The target was an ABC-type transport auxiliary lipoprotein component domain-containing protein from Enterovibrio.

Target sequence: MKKILIFSLAIFSLVGCSSTPTPKTTTYLLPIVDVSKRVYKKGEPILVVQPVKVADYLSNNGLAYRTAKNEVVIAQYNLWGEDVSEQISERLTAELKRTNAAIWPTEPSAALNALDSKTLQVNVVQFDGDYQGNATIAGEWTLMNANGDIVMSKGFEIKEPLATEGYPALVDALSATLNKLAKDIASTMQDN

Starting minibinder: GDKEFERALRFFRIFAEEHVDDDEEFDAAAEKILKSFGLSPEEKEELKKRFRKKFEEIKKERR

The predicted pose of the binder on its target:
Amino acid sequence: MKKILIFSLAIFSLVGCSSTPTPKTTTYLLPIVDVSKRVYKKGEPILVVQPVKVADYLSNNGLAYRTAKNEVVIAQYNLWGEDVSEQISERLTAELKRTNAAIWPTEPSAALNALDSKTLQVNVVQFDGDYQGNATIAGEWTLMNANGDIVMSKGFEIKEPLATEGYPALVDALSATLNKLAKDIASTMQDN
Amino acid sequence: GDKEFERALRFFRIFAEEHVDDDEEFDAAAEKILKSFGLSPEEKEELKKRFRKKFEEIKKERR
């Protein structure tokens, strides 16, 4: 009687054992922009691009996407390989440099503090995909002169559709929003 | 329309990869996605079938 009950419990334990695979983690970077053919020439106007500020939800490692208008999910298994703020800063600086022969965009340095240069500040409040199949960058940029006075400021909201499926397509669409943001900044600065 | 159908499929993969073992959360999110598109009843039913099929494929990839 007792041996039969123990044997039956062991059978139930074996039948209940199932393996659930561990989800694979994938790490992404924004595509690199080739600026190797640009050489700084003395007298070129310098544009100091401050480190981009991002909304708090973008300070996580996971790629962000919206499942509804006001619902954001941070991916657990699809991660940025570098901070979103750092990637946007580097990419925006490089894209401005690649497309605008009239200015030299660069990161801050002690040597530049001694120069009479303009400063670009960018605040990003949205950098995510959504349930409608778009990637969005949204925020505000501000151009300041060497004295710290605001020269101009502009809000932005740029959407790019995903060209294919999955997180690689989301990364490419987010990358495309940065290309358009760089063009918007450059064209607005030229109109002044 | 055809472009809305393709966009729904493109986003679906992003969601499904994060919810492999949660059928209830998957069903709820899939319904939200379908509701956000101006689809005919026939298109919604076809999308439900494709979402379910894709979800099952992703679950097999993770096993």
């Amino acid at each position: 009687m007792k041996k039969i009950l123990i044997f039956s419990l062991a059978i139930f334990s074996l039948v209940g054992c199932s393996s659930t695979p561990t989800p694979k983690t994938t790490t992404y970077l924004l595509p690199i922009v080739d600026v190797s053919k640009r050489v700084y020439k003395k007298g070129e106007p310098i544009l100091v691009v401050q480190p981009v500020k991002v909304a708090d939800y973008l300070s996580n490692n996971g790629l962000a996407y919206r499942t509804a208008k006001n619902e954001v999910v941070i991916a657990q298994y699809n991660l940025w390989g570098e901070d979103v703020s750092e990637q946007i800063s580097e990419r925006l600086t490089a894209e401005l440099k690649r497309t605008n022969a009239a200015i030299w965009p660069t990161e801050p340095s002690a040597a530049l503090n001694a120069l009479d240069s303009k400063t670009l500040q960018v605040n990003v409040v949205q950098f995510d995909g959504d349930y409608q199949g778009n990637a969005t960058i949204a925020g505000e940029w501000t151009l300041m002169n060497a004295n710290g006075d605001i020269v101009m400021s502009k809000g932005f909201e740029i959407k790019e559709p995903l060209a294919t499926e999955g997180y690689p397509a989301l990364v490419d669409a987010l990358s495309a929003t940065l290309n358009k943001l760089a063009k918007d900044i450059a064209s607005t600065m030229q109109d002044n | 329309g055809d472009k809305e159908f393709e966009r729904a499929l493109r986003f679906f993969r992003i969601f499904a990869e994060e919810h492999v073992d949660d059928d209830e959360e998957f069903d709820a999110a899939a319904e939200k996605i379908l509701k956000s598109f101006g689809l005919s009843p026939e298109e919604k039913e076809e999308l439900k079938k494709r979402f379910r099929k894709k979800f099952e494929e992703i679950k097999k990839e993770r096993r």

All structures and outcomes here were computed rather than measured, and real binding may differ.

## Trial 1: Positions 10, 17 and 37

Our calculations indicated that changing the binder's R to Q at position 10, E to F at position 17 and F to I at position 37 strongly disfavored complex formation. R10 had hydrogen-bonded to the backbone of target L162, while E17 and F37 had rested against target Y167 and Q132, respectively. The variant could not be placed reliably, and no single replacement could be blamed. The starting design remained the current lead.

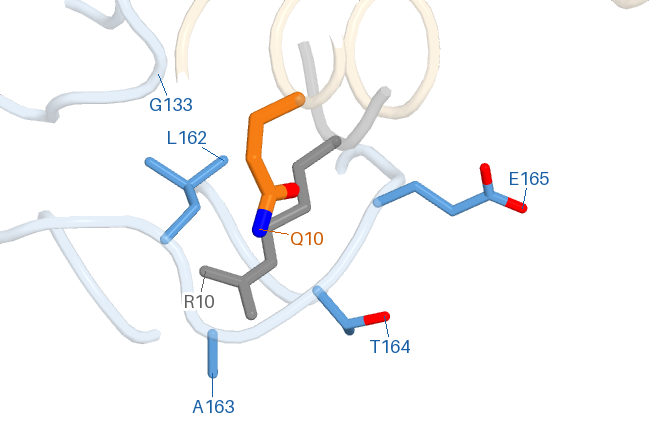
R to Q at position 10 near target L162 to E165, with the old side chain gray, the new one orange and target residues blue. Dashes in these pictures mark polar contacts in a single prediction; some don't hold up in repeat predictions, and the text doesn't count them.

## Trial 2: Positions 7, 32 and 63

Consider R to L at position 7, K to R at position 32 and R to M at position 63, which together greatly improved predicted binding. L7 only grazed the target, and R32 lost the salt bridge K32 had made to target E71. M63, however, settled against target P21 and P23, and binder V20 and D21 also reached P23. Covering these nonpolar rings may have helped, though no replacement was isolated. All three were carried forward.

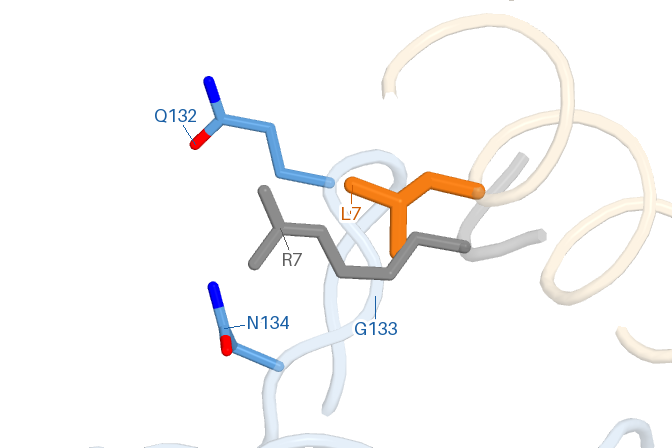
R to L at position 7, near target Q132 and G133.

## Trial 3: Positions 7, 18 and 21

Changing L to M at position 7, E to D at position 18 and D to Y at position 21 was expected to weaken binding greatly. M7 touched target Q132. D18 kept the hydrogen bonds of E18 but left target Y65, while Y21 lay against target Y77 without the hydrogen bond D21 had made. The effects could not be separated here, and the set was discarded.

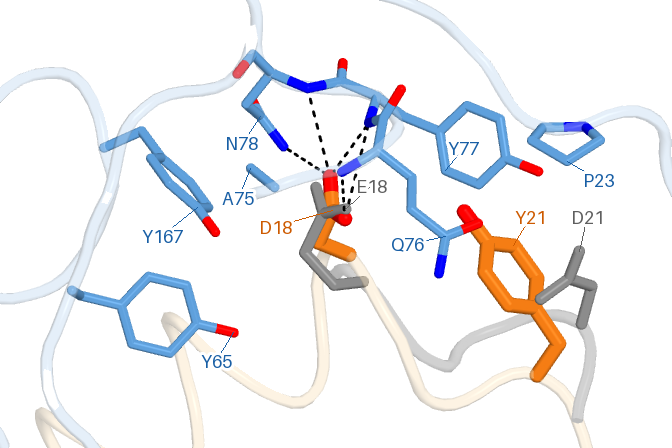
E to D at position 18 and D to Y at position 21, near target P23, Y65 and Y77.

## Trial 4: Position 18

Our calculations indicated that E to D at position 18 alone favored complex formation. This first-helix residue gave up hydrogen bonds to target Y77 and N78, remained bonded to Q76 and gained a bond to Y65. The shorter acid may have met the tyrosine hydroxyl more comfortably. D18 was kept, and the previous setback probably involved M7 or Y21.

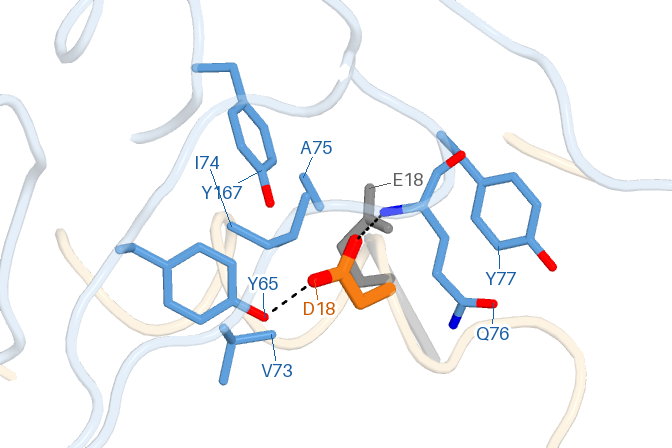
E to D at position 18, near target Y65, A75 and Q76.

## Trial 5: Position 10

Consider R to K at position 10, which worsened predicted binding. Lysine preserved the positive charge and the hydrogen bond to target L162, and added bonds to the target backbone at A163 and G166, although binder L7 left target Q132. These contacts did not readily explain the decline. R10 stayed.

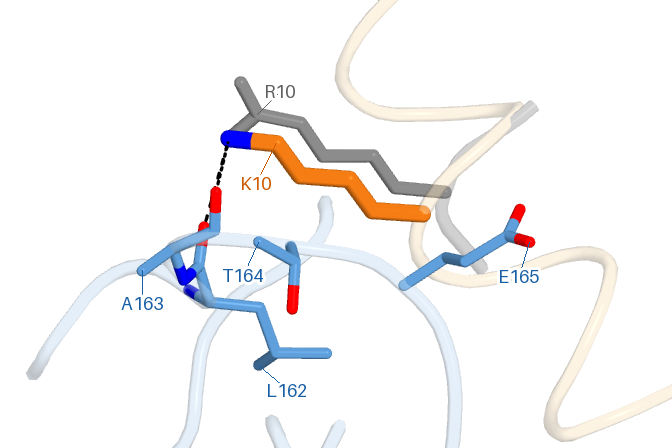
R to K at position 10, near target L162 to E165.

## Trial 6: Position 7

Changing L to S at position 7 was expected to leave binding about as it was. Both residues touched target Q132 from the first helix, and serine added a hydrogen bond to its backbone. Such a bond competes with water, which may explain why it brought no clear gain. L7 stayed.

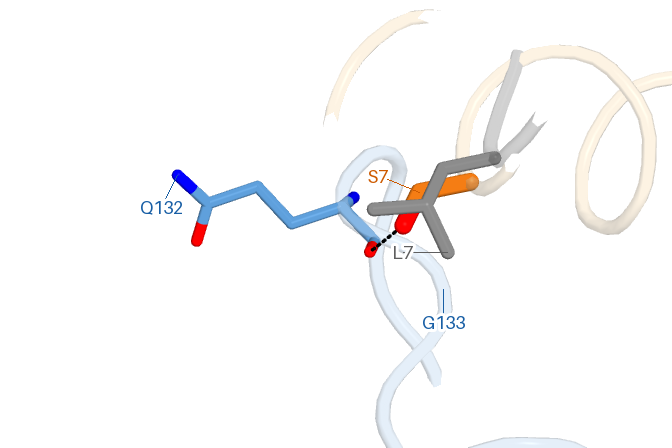
L to S at position 7, near target Q132 and G133.

## Trial 7: Positions 11, 18 and 62

Our calculations indicated that F to Y at position 11, D to Y at position 18 and R to W at position 62 together strongly disfavored complex formation. F11 had nestled against target Y65, D130 and Y131. D18 had hydrogen-bonded to target Y65 and Q76, and R62 to target K24, T26 and Y77. Added bulk may have disrupted any of these sites, but no dependable arrangement emerged to show which. None was kept.

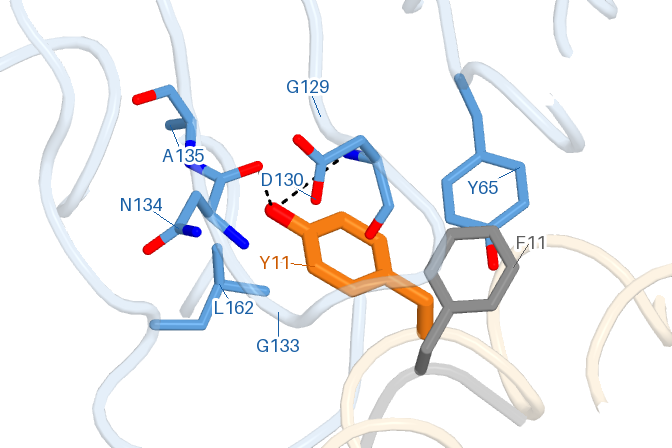
F to Y at position 11, near target Y65, G129 and D130.

## Trial 8: Positions 9, 15 and 33

Consider L to Q at position 9, F to L at position 15 and I to L at position 33, which left predicted binding essentially unchanged. Position 9 remained peripheral, L15 only brushed target Y65 where F15 had packed, and position 33 shifted from target T67 to Y131. These positions seemed tolerant, though opposing effects could have cancelled. The current lead stood.

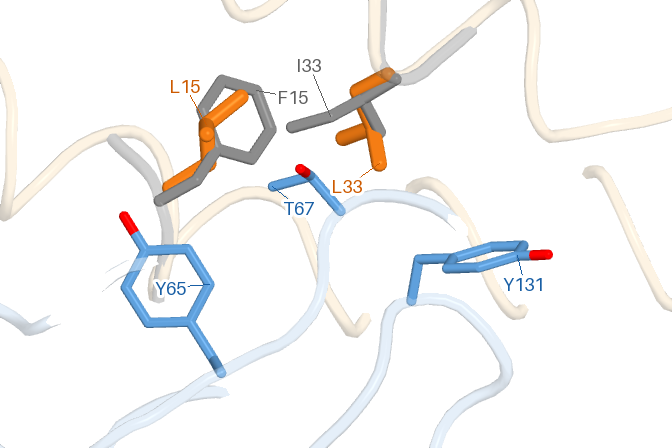
F to L at position 15 and I to L at position 33, near target Y65, T67 and Y131.

## Trial 9: Position 13

Changing R to A at position 13 was expected to weaken binding severely. From the first helix, R13 had lain against target E165 and G166 and formed a salt bridge with E165. Alanine offered neither reach nor charge, which may be why no convincing complex was found. R13 stayed.

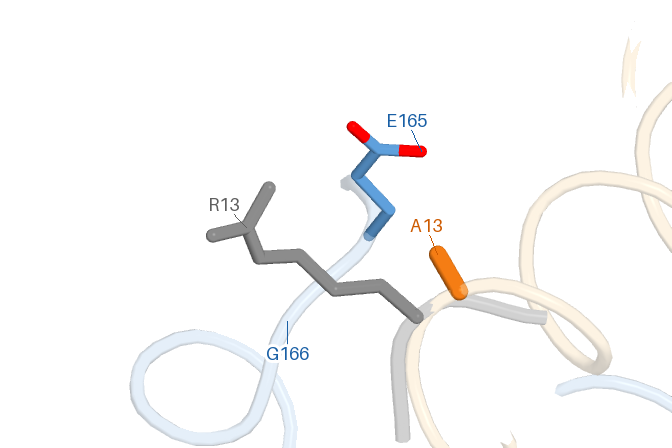
R to A at position 13, near target E165 and G166.

## Trial 10: Position 10

Our calculations indicated that R to P at position 10 strongly disfavored complex formation. The hydrogen bond to target L162 vanished, and binder L7, D18 and F37 also lost contacts. Proline, lacking a backbone amide hydrogen, may have distorted the first helix. It was rejected.

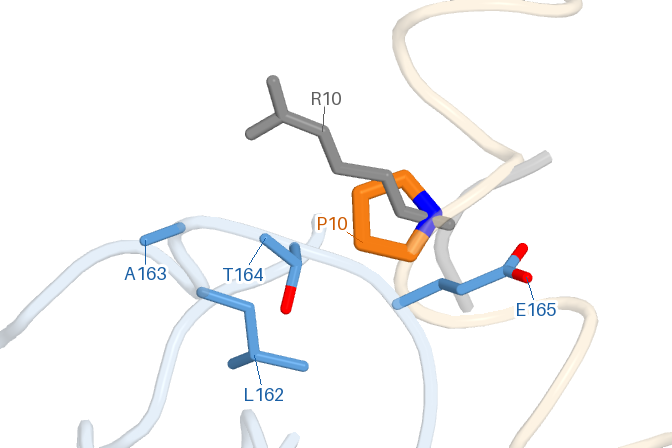
R to P at position 10, near target L162 to E165.

## Trial 11: Position 37

Consider F to L at position 37, which improved predicted binding. This loop residue touched target Y131 before and after. Elsewhere, binder L7 moved from target Q132 to G133 and P161, and R10 gained packing against target L162. The smaller hydrophobic side chain may have let the binder seat better. L37 was carried forward.

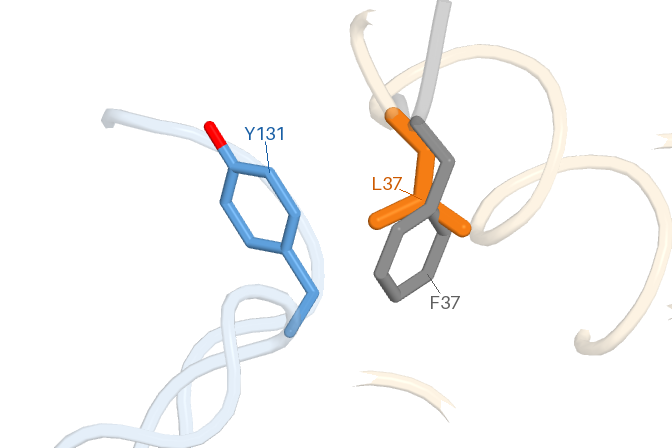
F to L at position 37, near target Y131.

## Trial 12: Position 62

Changing R to N at position 62 was expected to weaken binding. At the end of the third helix, R62 had hydrogen-bonded to target K24, T26 and Y77. Asparagine merely skimmed target T22 to K24, probably being too short to sustain that network. R62 stayed.

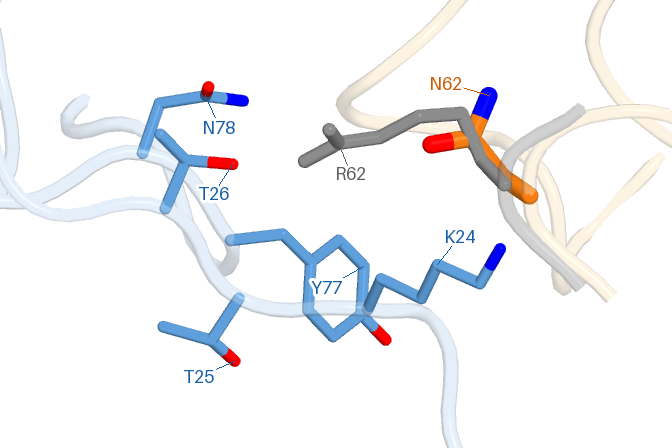
R to N at position 62, near target K24, T26 and Y77.

## Trial 13: Position 34

Our calculations indicated that L to I at position 34 was roughly neutral toward complex formation. Neither residue made lasting contact with the target from the second helix. Binder L7 and I33 lost some packing at no evident cost, and L34 stayed.

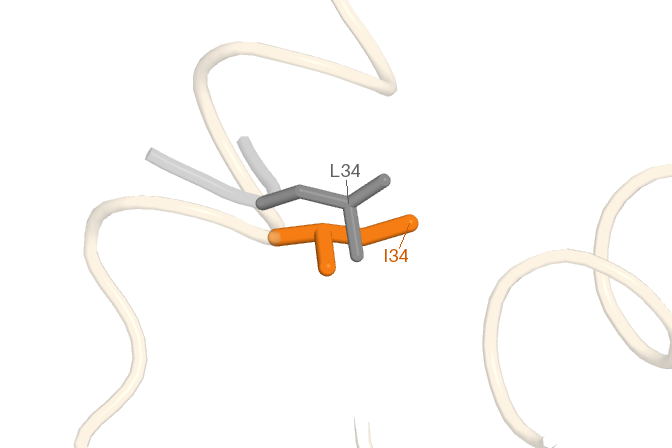
L to I at position 34, with no target residue close enough to draw.

## Trial 14: Position 7

Consider L to S at position 7, now alongside L37, which again made little difference to predicted binding. Packing against target G133 and P161 gave way to a hydrogen bond with the target's Q132 backbone, apparently an even trade. L7 stayed.

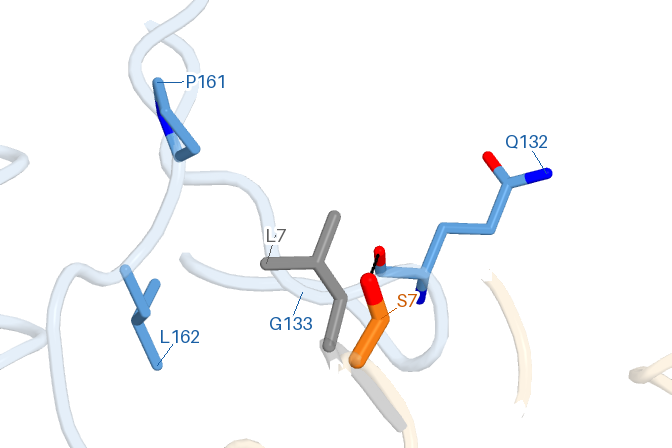
L to S at position 7, near target Q132, G133 and P161.

## Trial 15: Positions 12 and 63

Changing F to A at position 12 and M to Q at position 63 was expected to improve binding. Position 12 never steadily touched the target, and Q63 only grazed target S19 and P21, whereas M63 had rested on P23. Binder L37 gained contact with target Q132, K59 reached target P21, and R62 formed a backbone hydrogen bond with target T22, although R13 lost its salt bridge. The benefit seemed indirect and could not be assigned to either replacement. Both were kept.

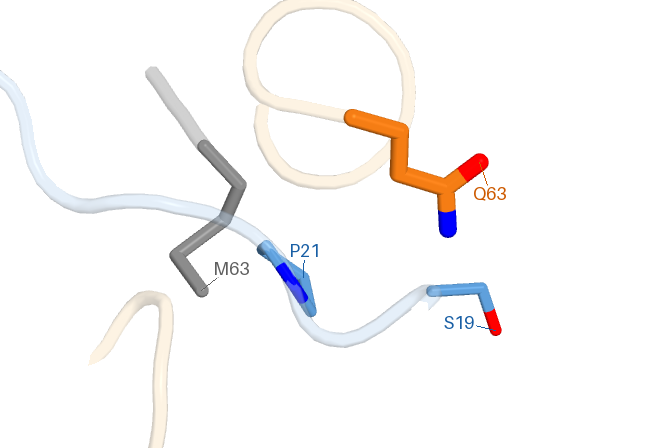
M to Q at position 63, near target S19 and P21, with the old binder laid onto the new pose.

## Trial 16: Position 10

Our calculations indicated that R to K at position 10 was this time about neutral toward complex formation. Lysine kept the bond to target L162 and added one to A163, but lost contact with E165 and G166. Its earlier penalty apparently depended on the surrounding design. R10 stayed.

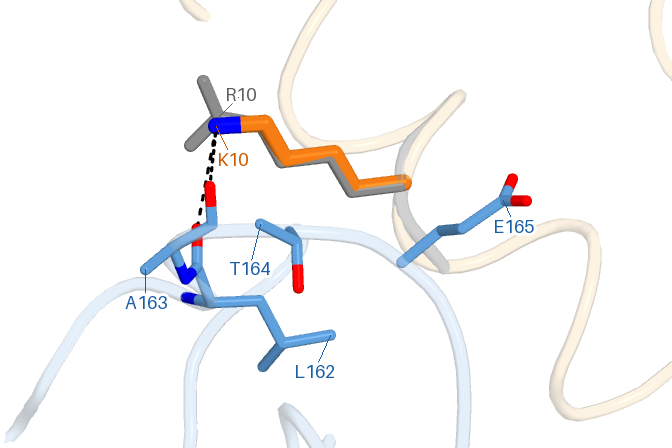
R to K at position 10, near target L162 to E165.

## What the predictions favored

The best design came from trial 15, with far better predicted binding than the start. It carried the replacements L7, A12, D18, R32, L37 and Q63.

Final sequence: GDKEFELALRFARIFAEDHVDDDEEFDAAAERILKSLGLSPEEKEELKKRFRKKFEEIKKERQ

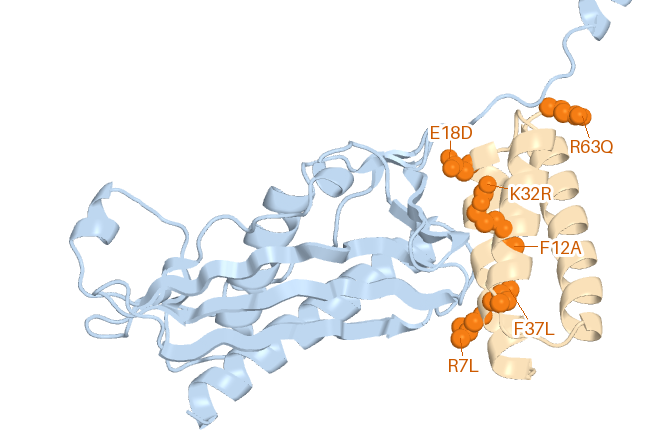
The final complex, with the target pale blue, the binder pale orange and side chains that differ from the start as orange spheres.

The modelled interface centered on the binder's first helix. Hydrophobic F11 and I14 covered target Y65, Y131, Y167 and L170, though neither was tested alone. The predictions favored long, positive side chains at positions 10 and 13, with arginine the safest, along the target's L162 to G166 loop. They also favored a short acid at 18 beside target Y65, leucine over phenylalanine at 37 against target Y131, and arginine over asparagine at 62 near target K24.

Position 7 accepted leucine or serine, and 34 leucine or isoleucine. The predictions argued against proline at 10, short side chains at 13 or 62, and enlarging 11, 18 and 62 together with aromatic replacements.